The target is an interleukin family protein from Clupeocephala: MFTTNLILGSLLLLVHCRSAVSRKVDCTERCCLFVENVPGKLKNLRVLFQDIKGYYEDNDDLESVLLDDGVFQNFKSRYGCHAVNDVLRFYRDTVLPAAMNDTLKNEQFKLSIDSIGQTFKTLMRDILACRNYFSCVEPFDIKNIVKSYNGMESKGMFKAMGELDVLFNYIEEYLASKRRRH

The starting design is a 64-residue minibinder: GVEEADLALYREFEANADSYSEDELLGLMRVFKDRAYAHVGRSSTEEYHQMRRSVIREKKRRFG

The predicted pose of the binder on its target:
């Protein structure tokens, strides 16, 4: 069932072509489709994070910032997709497992964290498969982020989890810059 | 710079810090975090981070 036109109102959901077919990009290539579909993936991630956000933010009393302006500038640089992918890998391999361990008895948190992790795996796979589309050739070195995280010791997990919405915003900004203009 | 409404909010906090509940202080921390990241790449980013830090210190002073 194809239903694309919501502008003309309710009862006659006929395709009204002008608005429904005025998508910015008519995109059939895999990597173009990936970039066009990312806003929906990030929206879902934000919904999942909303369920757990308050807990991590309320327990983050650190004055330091993990995902600072330098991280954002690396996302916007020619490191772009490698920086995005390495930060996602850091979360998948270090932060999310630590958060899972913290919430062993909270089933709702565990489900949200697992779903975020599965989505990160999918994003990482698609970003790397599309590295030529992103013109992403420069290796990125994650060591400064990891060093900062480790320096926060046990509180680092709350900091990093509390900055997930920041991470989603940085990724969205980067990928928005890669959408093809038609 | 720092938006006028945000500066006014911060000054209200400074003047009346003892009257804020713990939940209200946590709320301010979120606001200034969100504002800092909305201003990323601008000099006001660090100003918003400093506002958040001031709220953290007040919360720790009053509630641990």
């Amino acid at each position: 069932m194809f239903t694309t036109n919501l502008i003309l109102g309710s009862l006659l959901l006929l395709v009204h072509c002008r608005s429904a077919v005025s998508r910015k990009v008519d995109c059939t290539e895999r990597c173009c489709l990936f970039v066009e579909n990312v806003p929906g993936k990030l929206k879902n991630l934000r919904v999942l994070f909303q369920d757990i956000k308050g807990y991590y933010e309320d327990n983050d009393d650190l004055e330091s910032v993990l995902l600072d302006d330098g991280v954002f500038q690396n996302f916007k640089s020619r490191y772009g997709c490698h920086a995005v992918n390495d930060v996602l890998r850091f979360y998948r391999d270090t932060v999310l497992p630590a958060a899972m361990n913290d919430t062993l008895k909270n089933e709702q948190f565990k489900l949200s964290i697992d779903s975020i992790g599965q989505t990160f795996k999918t994003l990482m796979r698609d970003i790397l498969a599309c590295r030529n589309y992103f013109s992403c050739v420069e290796p990125f070195d994650i060591k400064n982020i990891v060093k900062s995280y480790n320096g926060m010791e046990s509180k680092g997990m709350f900091k990093a989890m509390g900055e997930l919405d920041v991470l989603f915003n940085y990724i969205e900004e980067y990928l928005a810059s890669k959408r093809r203009r038609h | 710079g720092v938006e006028e409404a945000d500066l006014a909010l911060y000054r209200e906090f400074e003047a009346n810090a003892d009257s804020y509940s713990e939940d209200e202080l946590l709320g301010l921390m979120r606001v200034f975090k969100d504002r800092a990241y909305a201003h990323v790449g601008r000099s006001s980013t660090e100003e918003y981070h400093q506002m958040r830090r001031s709220v953290i210190r007040e919360k720790k002073r009053r509630f641990g």

The site centers on an acidic stretch of the target, including E57, D58, D60, D61 and E63, which meets arginines and lysines on binder helices 2 and 3. Nearby, target V65, V166, F72 and Y170 offer nonpolar surface. Every structure and binding effect here is computed, not measured. Substitutions always refer to the binder, and each design is compared with the best so far, called the working design.

## Design 1: R53E/R57F

Both binder arginines lie on helix 3 against target E63: R53 hydrogen-bonds to its backbone and R57 forms a salt bridge. R53E/R57F is predicted to destabilize the complex greatly. No reliable pose emerges. Removing positive charge and adding a carboxylate beside a glutamate is the likely cause. The starting design stays.

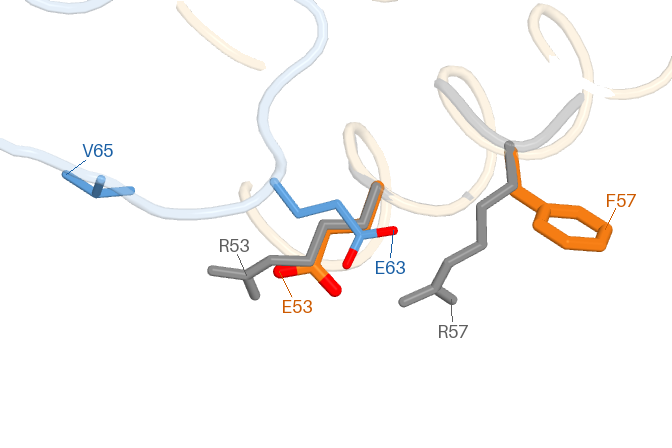
R53E/R57F near target E63 and V65, with old side chains gray, new ones orange and target residues blue. Here and below, any dashes link polar atoms that lie close in one sampled model; the text goes by what most predictions agree on, which may be fewer bonds.

## Design 2: M29R/V31H

On binder helix 2, M29 grazes target D60 and V31 makes no lasting contact. With M29R/V31H, the predicted result is improved binding. R29 hydrogen-bonds to the backbone of target E57, D58 and D60, while H31 stays out of contact. Arginine plausibly suits this acidic stretch, though its effect is not isolated. This becomes the working design.

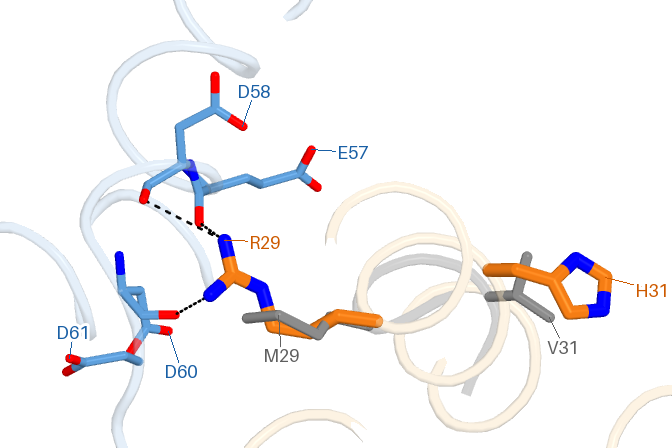
M29R/V31H, with target E57, D58, D60 and D61.

## Design 3: R30N/R52E

Binder R30 forms salt bridges with target E57 and D58, and R52 hydrogen-bonds to the backbone of target L62 and E63. R30N/R52E renders the binder far less potent in the prediction. N30 only rests against target E57, and E52 loses contact. Making the binder more negative opposite an acidic surface probably explains the loss. The pair is dropped.

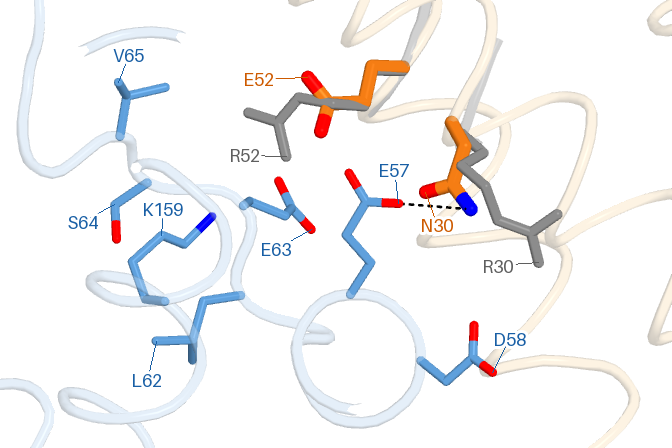
R30N/R52E, with target E57, D58, L62, E63 and K159.

## Design 4: Y37F/E58Q

Binder Y37, on helix 2, lies against target E163, D165 and V166, while E58, on helix 3, has no stable contact. Y37F/E58Q is predicted to stabilize the complex. F37 settles on target V65 and V166, and binder R52 gains a salt bridge to target D60. A ring without a hydroxyl may suit the valines better, and Q58, though out of contact, removes a negative charge. Both carry forward.

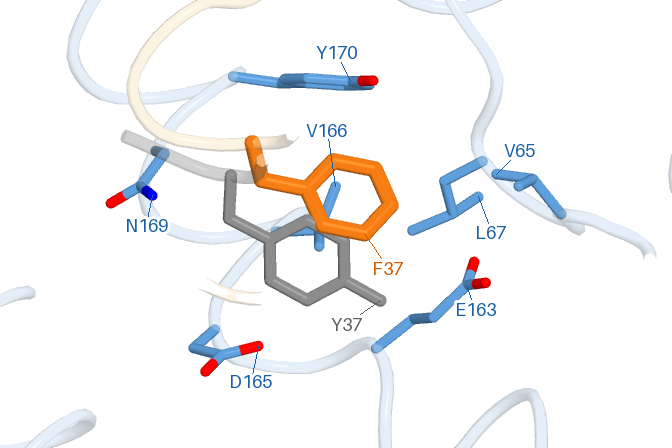
Y37F, with target V65, E163, D165 and V166.

## Design 5: R30H/I56V

Binder R30 contacts target E57 and pairs with D58, while I56, on helix 3, rests on target D61 and E63. Were the binder to take on R30H/I56V, a large loss of binding would be expected. The pose is too uncertain to interpret, but weakening charge pairing and packing on different helices at once may be responsible. Neither is kept.

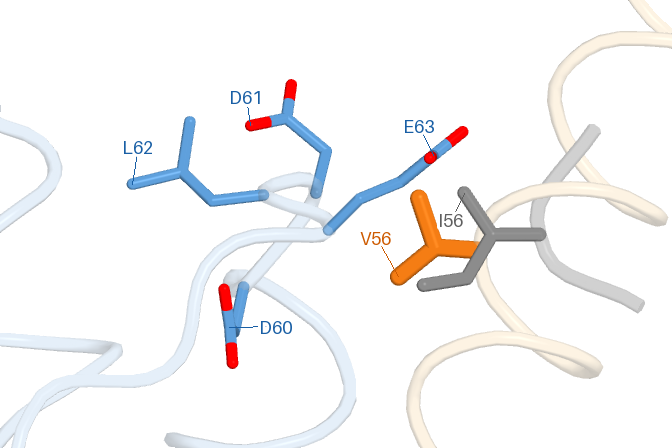
I56V, with target D60, D61, L62 and E63.

## Design 6: F37Y/H49S/K60E

Binder F37 and H49 both touch target V65, and K60 hydrogen-bonds to the backbone of target D61. F37Y/H49S/K60E makes the binder much less potent by prediction, leaving no dependable pose. Tyrosine was compatible with the starting complex, so suspicion falls more on the small serine and on a glutamate placed beside target D61. The working design stands.

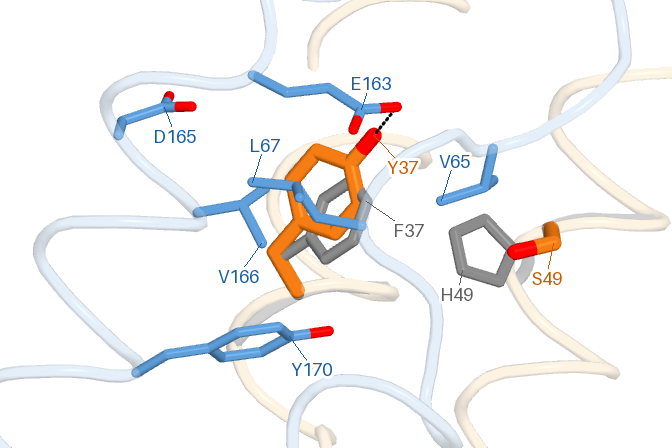
F37Y/H49S, with target V65, E163, D165 and V166.

## Design 7: R29K/I56Y/R57N

Binder R29 bonds to the backbone of target E57 and D58, I56 rests on target D61 and E63, and R57 pairs with that same glutamate. R29K/I56Y/R57N strongly destabilizes the modelled complex. All the new residues find hydrogen bonds, but neutral N57 cannot form a salt bridge, and binder H49 and R52 lose contacts with target V65 and D60, respectively. The bulky tyrosine may displace helix 3. The set is discarded.

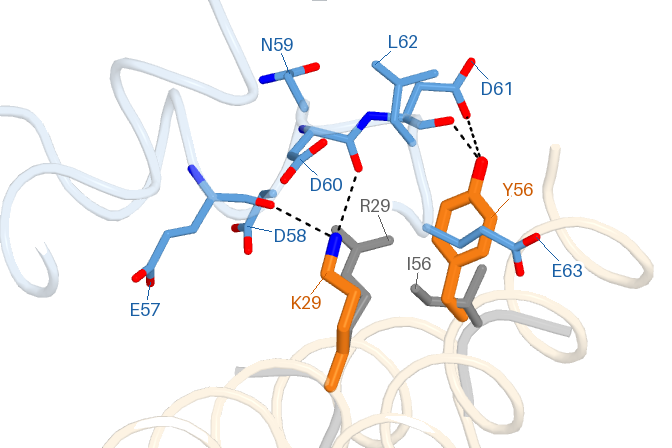
I56Y/R29K, with target E57, D58, D60, D61, L62 and E63.

## Design 8: F37M/I56V

Binder F37 covers target V65 and V166, and I56 spans target D61 and E63. The predicted result of F37M/I56V is a loss of binding. M37 shifts to target D165 and V166, and V56 reaches only E63. Binder G41 and K60 also lose hydrogen bonds to the target, suggesting that the slimmer side chains seat the helices less well. Neither carries forward.

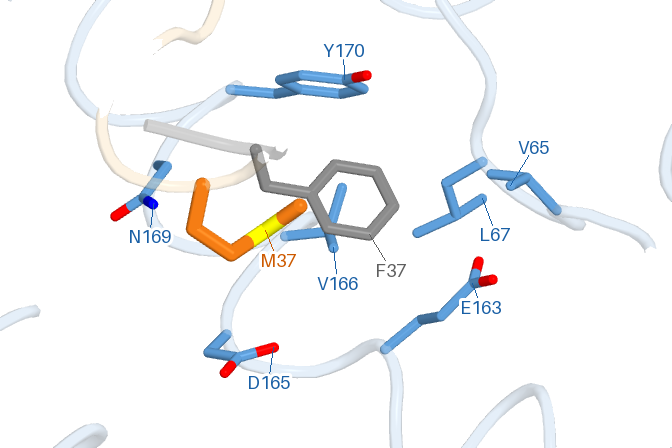
F37M, with target V65, D165 and V166.

## Design 9: R30T/V40I

Binder R30 pairs with target D58, and V40, in the loop between helices 2 and 3, sits on target F72 and Y170. R30T/V40I leaves predicted potency about the same. T30 hydrogen-bonds to target E57, I40 extends to target D69, and binder R29 takes over the salt bridge to target D58. Such compensation may explain why R30 is replaceable here. The working design is unchanged.

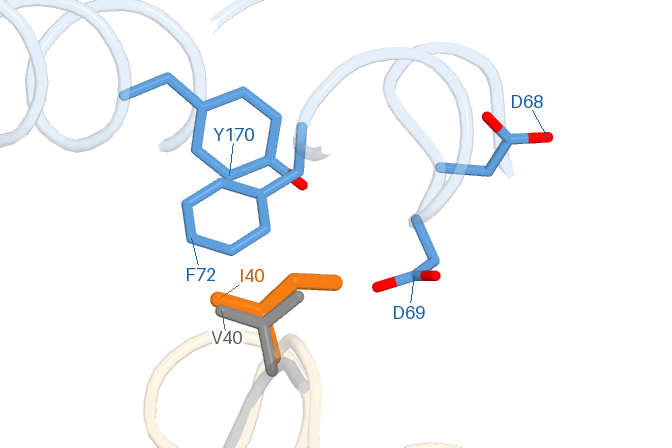
V40I, with target D69, F72 and Y170 and the old binder superimposed on the new pose.

## Design 10: R29M/K59R

Binder R29 bonds to the backbone of target E57 and D58, while K59, on helix 3, has no lasting contact. R29M/K59R is predicted to stabilize the complex. M29 only brushes target D60, R59 brushes target D58 and D61, and binder L26 regains packing on target D58. These contacts do not readily explain the gain, but it suggests that R29 is dispensable in this setting. Both substitutions are adopted.

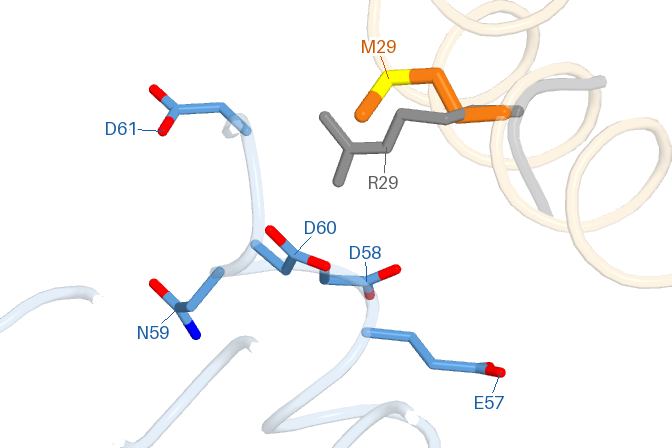
R29M, with target E57, D58, D60 and D61.

## Design 11: S21T/V40P/Q58E

Of these binder residues, only V40 holds a steady contact, against target F72 and Y170. With S21T/V40P/Q58E, binding is expected to weaken. P40 keeps the same partners, and binder D34 even gains a salt bridge to target K53, so the contacts leave the loss unexplained. Proline's constraint on the loop or the restored negative charge could contribute. All three are dropped.

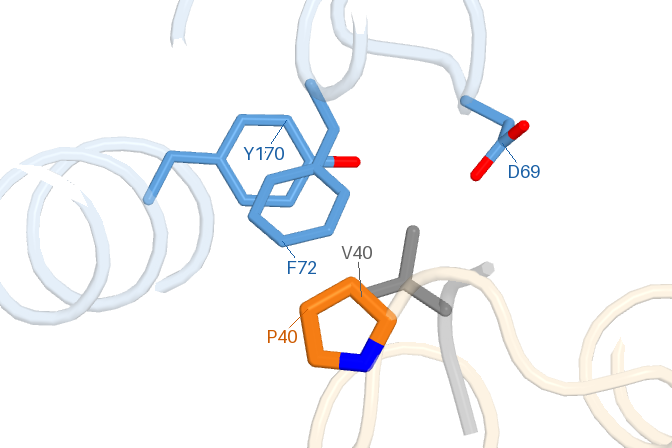
V40P, with target D69, F72 and Y170.

## Design 12: M29R/T45S/R52K

Binder M29 skims target D60, and T45 has no steady contact. R52 pairs with target D60 and bonds to the loop backbone there, but lies near positively charged target K159. M29R/T45S/R52K renders the binder more potent in the prediction. R29 now supplies the salt bridge to target D60 and inherits the proximity to K159, while K52 merely grazes target V65. Perhaps the aspartate is better served from position 29 once the competing arginine is gone. This becomes the working design.

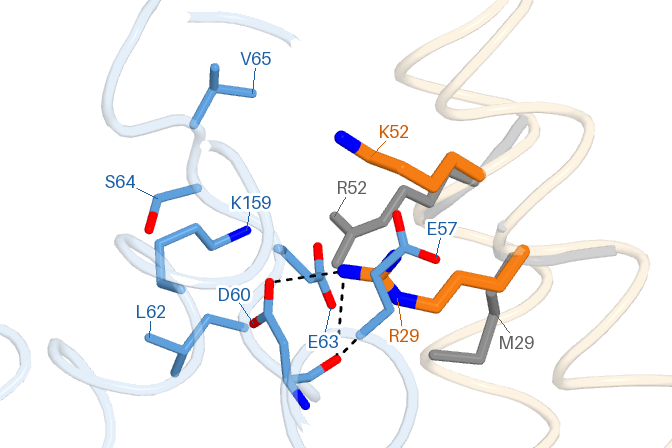
R52K/M29R, with target D60, L62, V65 and K159.

## Design 13: R29L/F37I

Binder R29 holds target D60, and F37 lies across target V65 and V166. R29L/F37I is predicted to destabilize the complex severely. L29 makes no lasting contact, and I37 moves toward target D165 and N169, keeping V166. Binder G41 and H49 lose their contacts too. Losing both the salt bridge and the ring's reach to target V65 probably matters. The pair is set aside.

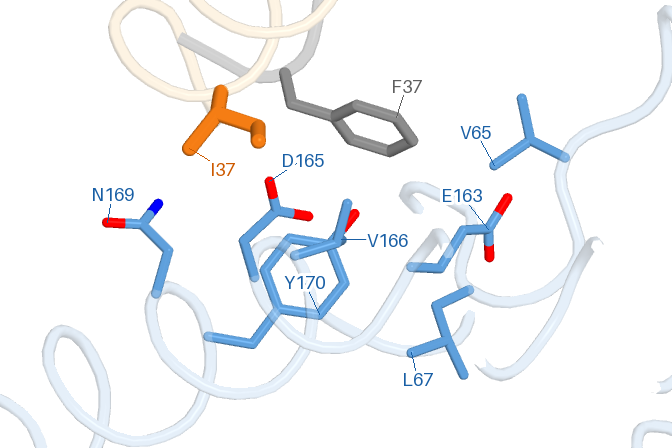
F37I, with target V65, D165, V166 and N169.

## Design 14: K33S/R57Y

Binder K33, on helix 2, links target E57 and D165 through salt bridges and bonds to the backbone of target G162. Binder R57 pairs with target E63. K33S/R57Y brings a large predicted loss of binding. The pose changes, with S33 bonding to target K53 and E57 and Y57 resting on target E63. Neutral replacements apparently cannot anchor the helices as the charged residues do. Neither is retained.

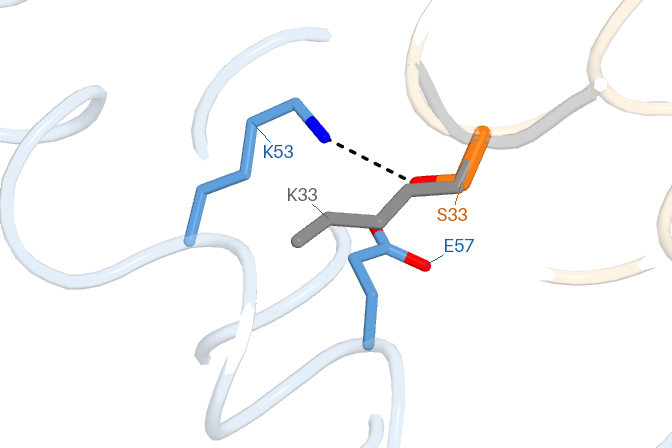
K33S, with target K53 and E57 and the old binder superimposed on the new pose.

## Design 15: F37L/V40P

Binder F37 contacts target V65 and V166, and V40 contacts target F72 and Y170. F37L/V40P leaves the binder far less potent by prediction. Like methionine and isoleucine, L37 trades target V65 for D165. P40 loses contact, and binder G41, H49 and I56 also give up interactions, suggesting that the nonpolar patch helps position helix 3. The working design stays.

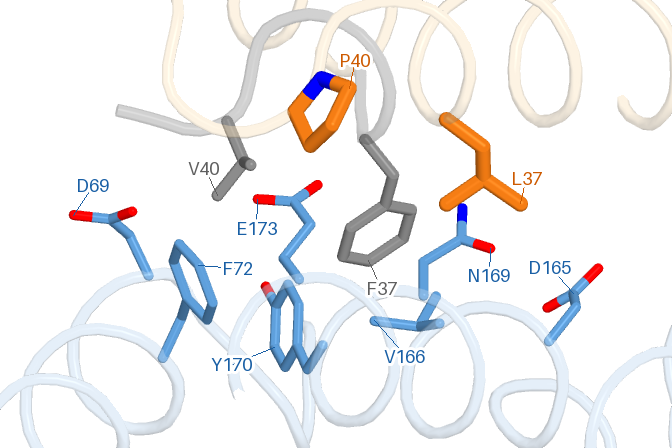
F37L/V40P, with target F72, D165, V166 and Y170.

## The resulting binder

Design 12 is the best overall, with a confidently modelled interface and far better predicted binding than the start. It carries M29R/V31H/Y37F/T45S/R52K/E58Q/K59R: GVEEADLALYREFEANADSYSEDELLGLRRHFKDRAFAHVGRSSSEEYHQMKRSVIRQRKRRFG

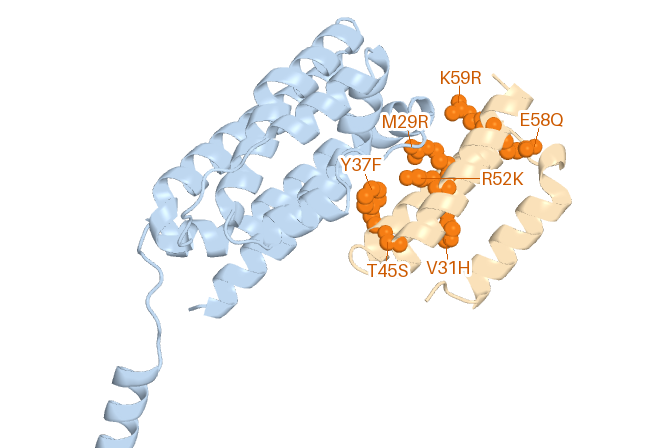
The final complex, with the target pale blue, the binder pale orange and side chains that differ from the start as orange spheres.

The predictions favor long, positive binder side chains along the target's acidic surface: K33 between target E57 and D165, R53 and R57 at target E63, and K60 and R59 at the backbone of target D61 and D58. Target D60 can be served by arginine at binder position 29 or 52. Binder R30 pairs with target E57 and D58, although threonine is tolerated alongside V40I.

For packing, they favor phenylalanine at binder position 37 across target V65 and V166, supported by H49. Valine or isoleucine suits position 40 against target F72 and Y170, and isoleucine suits position 56 against target D61 and E63.

They disfavor added glutamates on helix 3, neutral residues at 33 and 57, nonaromatic residues at 37 and proline at 40. Every substitution was tried in combination, so these preferences for individual positions remain inferences.